Nanobody design against ADP-ribosyl cyclase/cyclic ADP-ribose hydrolase from Acacia crassicarpa

Target sequence: MAFSPSPSSSPINPSPSNEERRRYDVFLTYKTKCKTVVSLETSLRDASIRIYNDQDGPISPALVRVIELSRIVIFVFTKYFGSSRYCLDKLDIVVNYQKNMGKKVFPLFCGVSLTDLRQEMGIIAELMSRGDLQKHDFFKWRRAYTEATSLYRCTISAECSR

Starting nanobody (VHH): QVQLQESGGGLVQAGGSLRLSCAASGRTSTLGSIGWFRQAPGKEREFVAAVYLNDGSTYNADSVKGRFTISRDNAKNTVSLQMNSLKPEDTAVYYCAASYISSTREEDYHYWGQGTQVTVSS

Predicted structure:
């Protein structure tokens, strides 16, 4: 039996319809699910924390509503996270909510270092200079990586809000 | 969620000027960009201009560069399109639109106004 007529349960929450009026405690977004994310999910689930698991995929008004109603956002950065336009778009939205609505945003860096971020920025700059990348995409990439670097440094310095 | 209302359309002679306004209401603090698109009869809707709300930068389509200026009034929560040196080919229905992200691509715009007619006569 490969399918169940009910959605295979996300280990944590019912389907993403917001169950009409429910809020999630955590909006967890990632391009790929690393071992750290699996461990985090298990720990939060064991603590009865409601998680919306958001993987790579298109942005919809419904998804933006879920981000808005969640108490916090955990944004997972992995190597080459910017290879997904949707990941870049989600970062743009999440940072906008942090800046304008006071949304609490916690970055999680899975297998990616500051050196990795710099190297990825360099690769994108090379693609742009060769004409292999459109200007709007380059601009979005550069902004996203600048923001990721800023969040990385805040995580190290403990100067960011708790 | 977000509501957009255009105003300022009308009939103007070639070479003249017109100023369109877009009033945004609702959950506007979540928006990434507000822009103008236009659609002439029998043609596809095309990008005209946008303002990116995170840094205030603006972008114009080549066809209106140097003639149209988009601007934002944060205090009034409005976005305006100043249209100078109007030509008959600028005749179209002009739509205000809003997106959650910073973009000039029509498919990224989720909220649309009703449109306002601009007619440029020779």

The site on this enzyme was mostly helical. It included a nonpolar patch (Pro61, Val64, Ile93), acidic residues (Glu68, Asp89, Asp92), basic ones (Arg85, Lys140, Arg143) and the rings of Tyr97, His136 and Phe139. The starting binder's CDR1 met target Glu68, Asn96 and Tyr97, while its CDR3 lay over the nonpolar patch and reached Arg85. Residues are numbered sequentially along each chain, without an antibody numbering scheme.

All structures were modeled, and every statement about binding is a prediction drawn from them, not a measurement. Each candidate was made from the best design so far, called the parent sequence, and compared with it.

Under T30E and R105F, predicted affinity for the target went down. In the parent sequence, Thr30 in CDR1 made a backbone hydrogen bond to target Asn96 and rested against Tyr97, while Arg105 in CDR3 formed a salt bridge with target Asp137, despite lying near the like-charged Arg85. The candidate could not be placed reliably on the target, and neither mutation could be blamed alone.

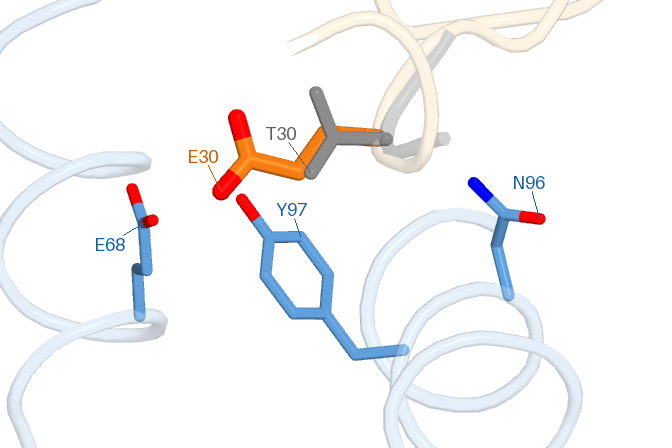
T30E laid onto the parent's pose, with the old side chain in gray, the new one in orange and target Glu68, Asn96 and Tyr97 in blue. Throughout, dashed lines are the polar contacts of just the one model drawn; the discussion ignores those that don't recur across predictions.

Once R27W was introduced, the binder was predicted to hold the target about as before, so the parent sequence was kept. Binder Arg27 had formed a salt bridge with target Glu68, whereas tryptophan found no lasting partner. That charge pair therefore seemed to contribute little.

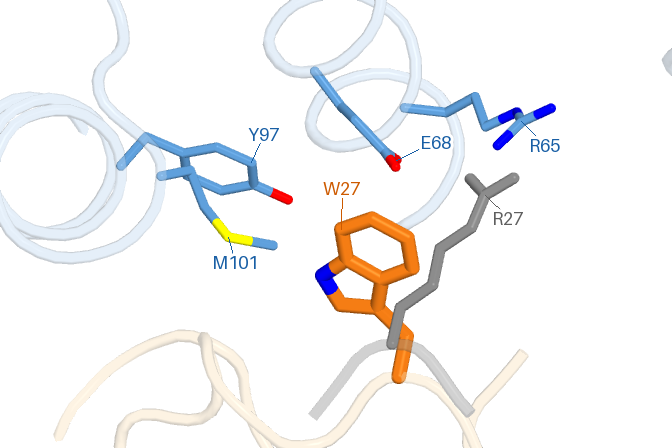
R27W beside target Arg65, Glu68, Tyr97 and Met101.

With R27P and Y100D, the modeled association deteriorated sharply, and no dependable pose emerged. Binder Tyr100 in CDR3 had covered target Pro61, Val64 and Ile93. Since losing the binder's Arg27 had just been tolerated, putting a charge on this nonpolar patch was the likelier cause, although proline might also have distorted CDR1.

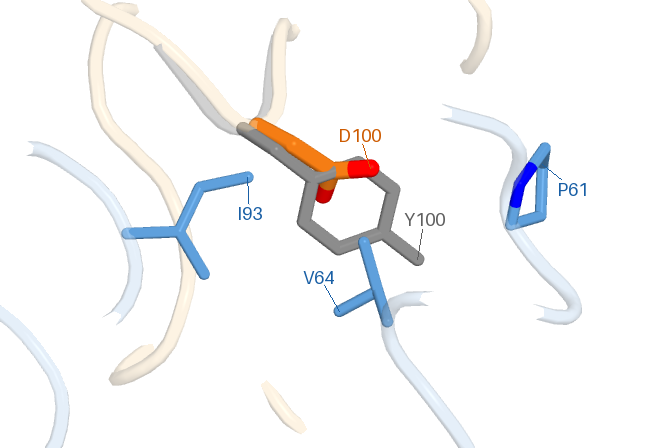
Y100D laid onto the parent's pose, with target Pro61, Val64 and Ile93.

The verdict on S29D with Y100T was greatly reduced predicted binding. Binder Ser29 had made a backbone hydrogen bond to target Asn96, but the candidate's placement was too uncertain to show whether it survived. Threonine was probably too small to replace the ring at position 100, though the new aspartate could have shared the blame.

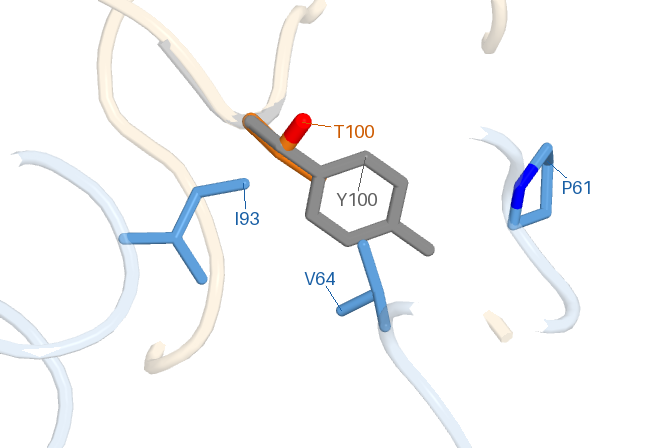
Y100T overlaid on the parent's pose near target Pro61, Val64 and Ile93.

I judged Y100L a loss for predicted binding. Leucine kept a hydrophobic side chain where tyrosine had met target Pro61, Val64 and Ile93, yet the binder no longer had a trustworthy pose. This single mutation suggested that the patch preferred the broad, flat face of a ring.

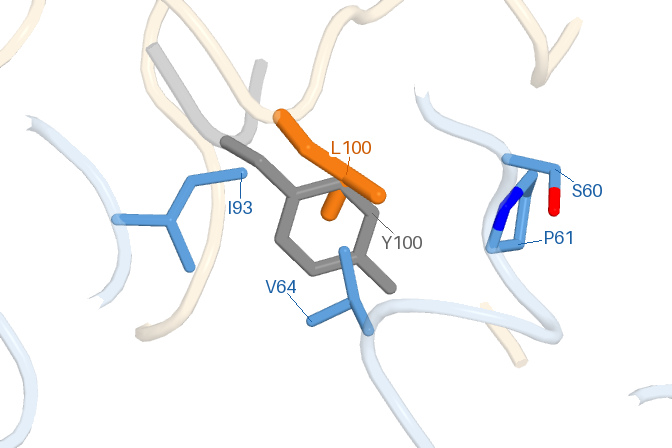
Y100L with target Ser60, Pro61, Val64 and Ile93.

Under T30E and Y59K, computed affinity fell steeply, leaving no reliable pose. Binder Thr30 had contacted target Asn96 and Tyr97, while Tyr59 in CDR2 only grazed target Phe139. Both candidates carrying Glu30 had now lost ground, hinting that a carboxylate was unwelcome there, but it was never tested alone.

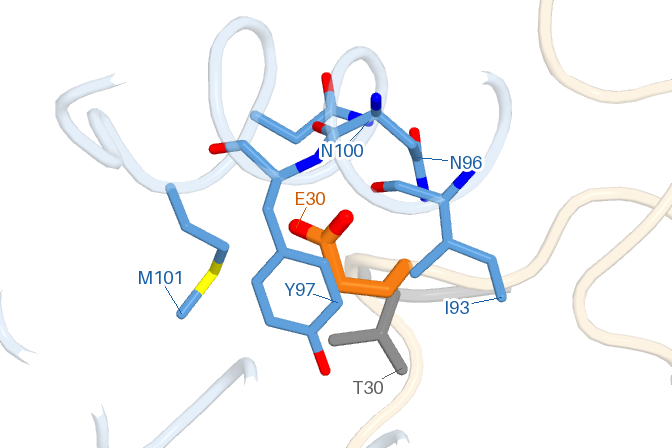
T30E laid onto the parent's pose among target Ile93, Asn96, Tyr97, Asn100 and Met101.

Once Y100F was introduced, the binder was predicted to grip the target more tightly, and this became the parent sequence. Phenylalanine stayed against target Pro61 and Val64, though not Ile93. Elsewhere, binder Ser102 gained hydrogen bonds to target Asp92 and Arg143, and binder Asn54 settled against target Asn96 as binder Thr30 lost its backbone bond there. Keeping the ring while shedding its hydroxyl plausibly suited the nonpolar surface and let the loops sit better.

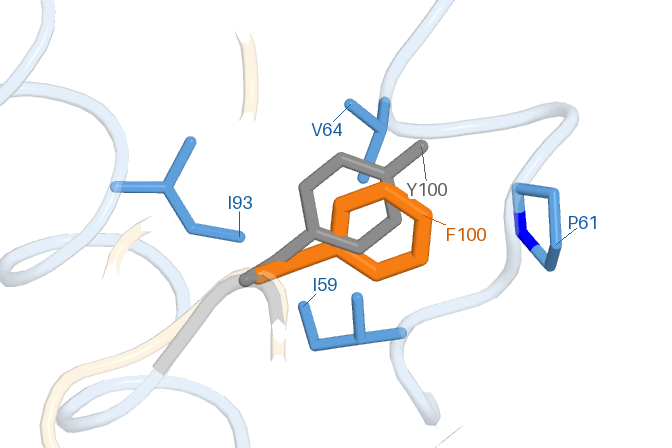
Y100F with target Ile59, Pro61, Val64 and Ile93.

With Y59N and I101G, the modeled association improved, and both mutations were carried forward. Binder Asn59 touched and hydrogen-bonded to target His136, where tyrosine had held no stable contact. Binder Gly101 gave up isoleucine's packing against target Asp89, Asp92 and Ile93 and merely brushed Asp89. Its neighbor Ser102, however, traded a backbone hydrogen bond to target Asp92 for bonds to Asp89 and Lys140. Binder His110 also bonded to the backbone of target Ile59, while binder Leu31 and Asn54 lost contacts with target Asn96. Glycine may have let CDR3 settle closer, but its effect could not be separated from that of Asn59.

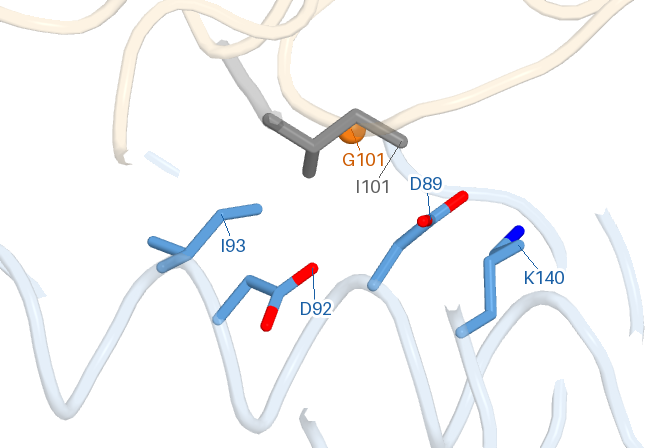
I101G with target Asp89, Asp92, Ile93 and Lys140.

For S103G with R105L, the verdict was much weaker predicted binding, with no convincing pose. Binder Ser103 had only skimmed target His136, and binder Arg105 had lain against target Arg85 despite their like charges. These modest contacts did not explain so large a loss.

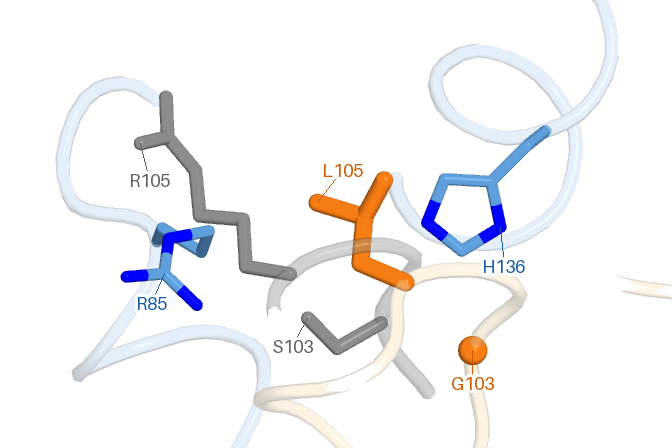
S103G and R105L with target Arg85 and His136.

I counted Y52A with G101L a heavy loss for predicted binding. Binder Tyr52 in CDR2 had hydrogen-bonded to target Asp92 and leaned on both Asp92 and Arg143, which alanine could hardly reproduce. Leucine also restored bulk where binder Gly101 had just reached target Asp89. Either could have mattered, and the model gave no firm placement.

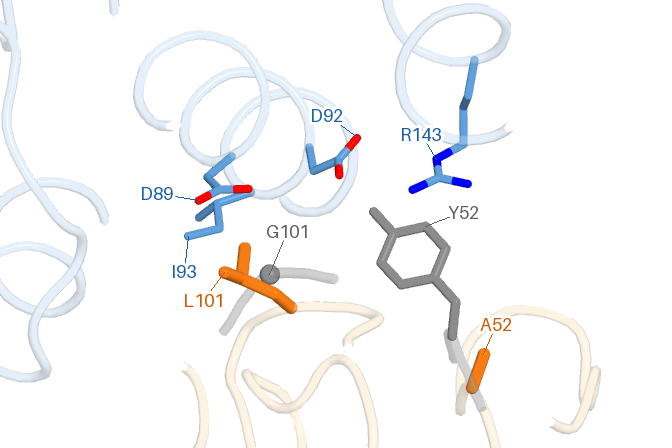
Y52A and G101L with target Asp89, Asp92, Ile93 and Arg143.

Under N54S and R105Y, expected affinity dropped. Binder Ser54 lost asparagine's light touch on target Asn96 and Arg143, and the salt bridge from binder Asp55 to Arg143 disappeared. Binder Tyr105 still lay against target Arg85, now without charge repulsion, so any benefit from that relief was apparently outweighed.

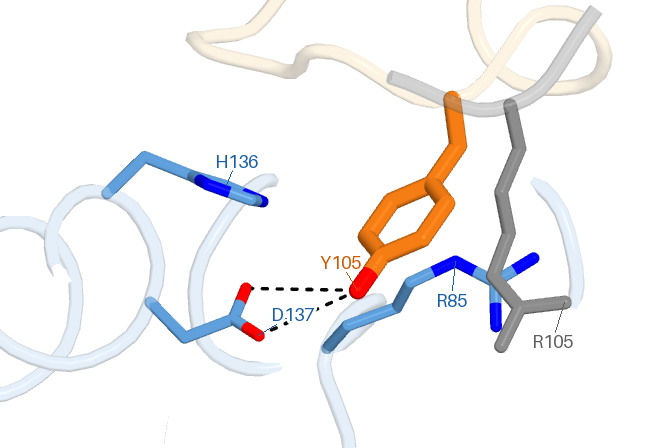
R105Y with target Arg85, His136 and Asp137.

Once Y52Q was introduced, the binder was predicted to hold the target far more loosely. Glutamine kept none of tyrosine's contacts with target Asp92 and Arg143. Binder Asp55 also lost its salt bridge to Arg143, and binder Ser102 its backbone bond to target Asp89. The tyrosine thus appeared to support contacts in both CDR2 and CDR3, which a flexible polar side chain could not do.

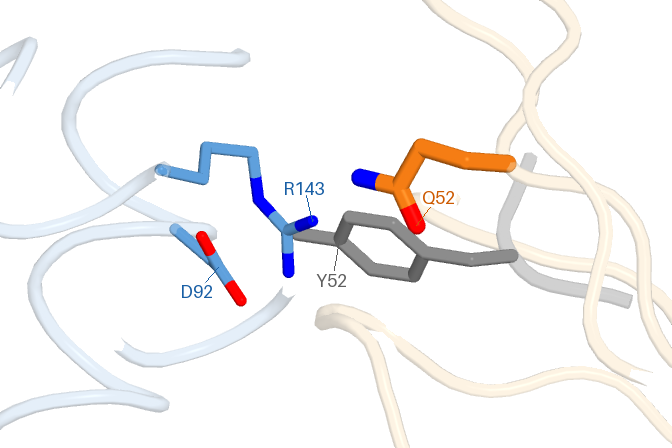
Y52Q with target Asp92 and Arg143.

With F100I and R105W, the computed association worsened greatly, and the pose became uncertain. By then binder Phe100 spanned target Ile59, Ser60, Pro61, Val64 and Ile93, and the result fitted the earlier preference for a ring. Tryptophan in place of the binder arginine beside target Arg85 may have added to the cost.

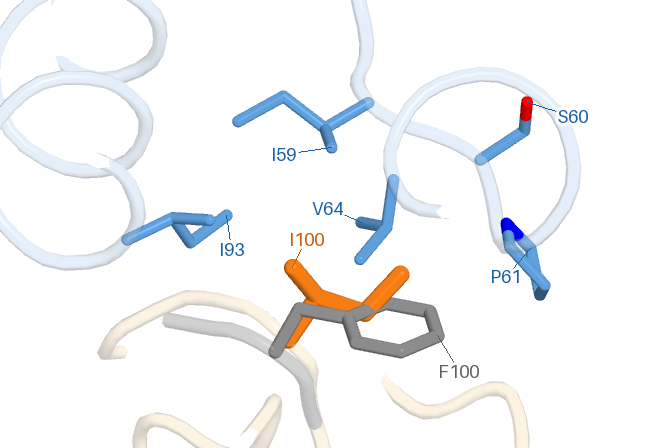
F100I with target Ile59, Ser60, Pro61, Val64 and Ile93.

The verdict on S29A with D55Y was improved predicted binding, and the candidate became the parent sequence. Binder Tyr55 exchanged aspartate's salt bridge with target Arg143 for a hydrogen bond to Asp92 and packing against Phe139, Lys140 and Arg143. Binder Tyr52 shifted its packing from target Arg143 to His136. Binder Ala29 simply lost serine's faint contacts with target Asn96 and Met101. The likelier source of the gain was Tyr55, since a ring can lie along lysine and arginine side chains, but it was not tested separately.

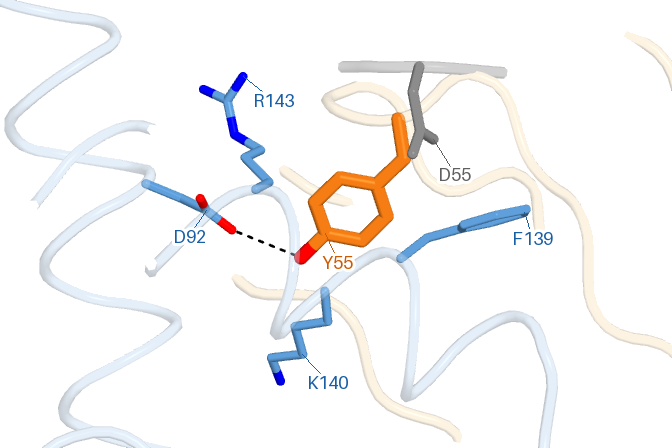
D55Y with target Asp92, Phe139, Lys140 and Arg143, the old binder laid onto the new pose.

I rated A29Y with T104A a win for predicted binding, and both mutations were kept. Where alanine had made no stable contact, binder Tyr29 hydrogen-bonded to target Glu68 and rested on Tyr97, using both its hydroxyl and its ring. Binder Asn54 also gained a hydrogen bond to target Arg143. Binder position 104 had no lasting contact before or after, which pointed to Tyr29 without excluding an effect on CDR3 shape.

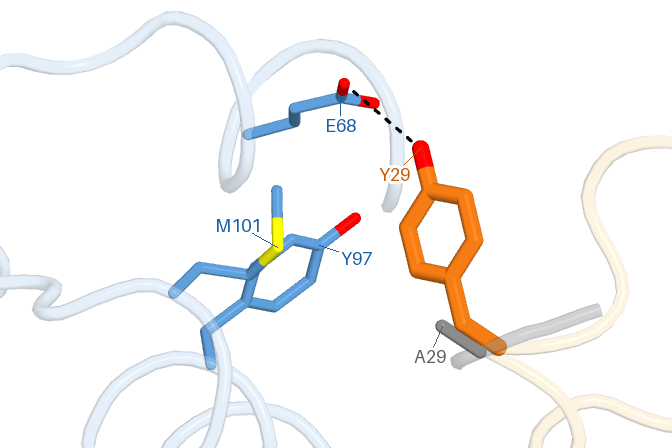
A29Y with target Glu68, Tyr97 and Met101.

Under T30W and G101R, predicted affinity declined. Binder Trp30 kept threonine's packing against target Val64 and Tyr97 and added a hydrogen bond to Tyr97. Binder Arg101 reached much farther than glycine, touching target Ile59, Arg85 and Tyr86 and forming a salt bridge with Asp89, but it brought positive charge close to Arg85 and Lys140. Meanwhile binder Tyr29 came off target Tyr97, and binder Arg105 and Asp108 lost their contacts with target Arg85. The new interactions seemed worth less than those they displaced.

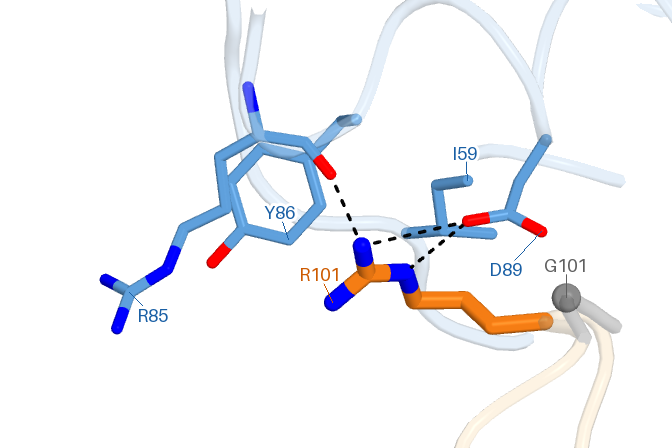
G101R with target Ile59, Arg85, Tyr86 and Asp89.

Once S57T and D108I were introduced, the binder was expected to attach much more weakly. Binder Thr57 lost serine's contact with target Phe139, and binder Ile108 replaced a salt bridge to target Arg85 with a glancing touch on Asp89. The pose shifted, and new contacts, including a salt bridge from binder Arg105 to target Asp89, came with lost packing by binder Tyr29, Thr30 and Tyr52. Asp108 may have helped fix the binder's orientation, though it was not changed alone.

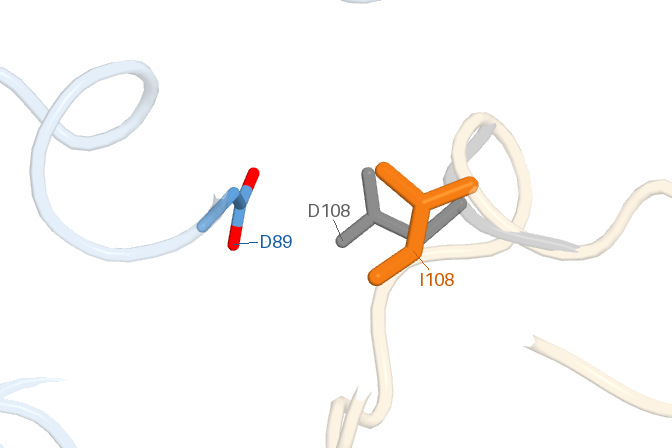
D108I with target Asp89, the old binder laid onto the new pose.

With N54D and Y111L, the modeled association deteriorated severely, and no credible pose remained. Binder Asn54 had hydrogen-bonded to target Asn96 and Arg143 while touching Asp92, so aspartate probably set like charges side by side. Leucine removed the ring that binder Tyr111 had held against target Pro61. Either change could have caused the loss.

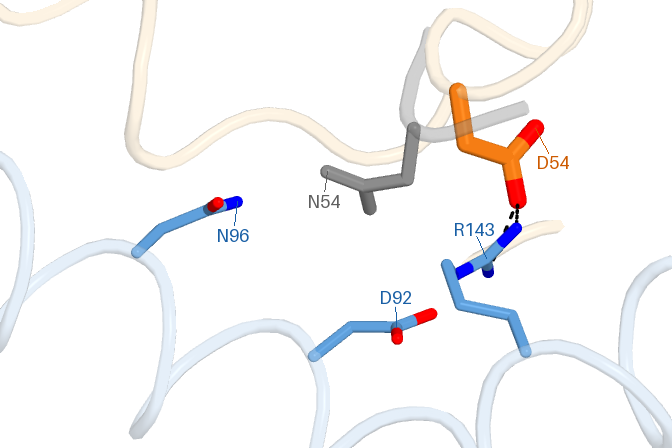
N54D with target Asp92, Asn96 and Arg143.

The best design was the candidate that added A29Y and T104A. Relative to the start it carried S29Y, D55Y, Y59N, Y100F, I101G and T104A, and it was predicted to bind far better, with a confidently modeled interface.

Final sequence: QVQLQESGGGLVQAGGSLRLSCAASGRTYTLGSIGWFRQAPGKEREFVAAVYLNYGSTNNADSVKGRFTISRDNAKNTVSLQMNSLKPEDTAVYYCAASFGSSAREEDYHYWGQGTQVTVSS

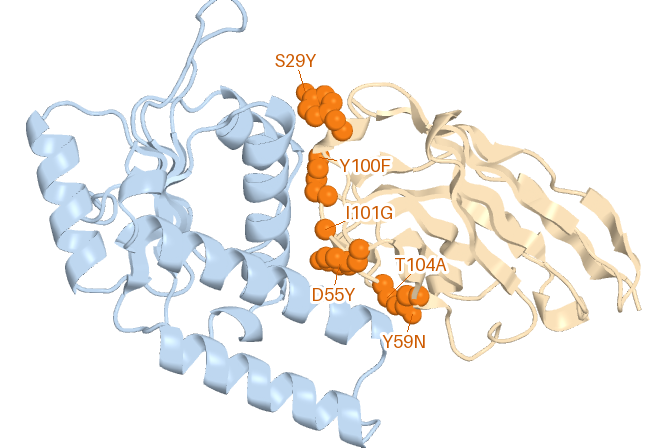
The final complex, with the target in pale blue, the binder in pale orange and side chains that differ from the start as orange spheres.

The predictions most clearly favored two aromatic residues on the binder, both tested by single mutations. Position 100 needed a ring over target Pro61, Val64 and Ile93, with phenylalanine ahead of tyrosine and leucine behind both. Position 52, which ended up against target His136, strongly preferred tyrosine to glutamine.

On the weaker evidence of paired mutations, they favored binder Tyr55 against target Asp92, Phe139, Lys140 and Arg143, binder Tyr29 against target Glu68 and Tyr97, and binder Asn59 at target His136. They also favored glycine at binder position 101, next to the backbone bonds of Ser102, along with keeping Thr30, the neutral amide of Asn54, and Asp108 opposite target Arg85.

The predictions argued against nonaromatic residues at binder position 100 and, more tentatively, against acids at 30 or 54, bulk at 101 and hydrophobic replacements for Arg105. Salt bridges alone were a poor guide, since those from binder positions 27 and 55 were dispensable. Overall, the models favored well-placed rings and hydrogen bonds that left the neighboring anchors in place.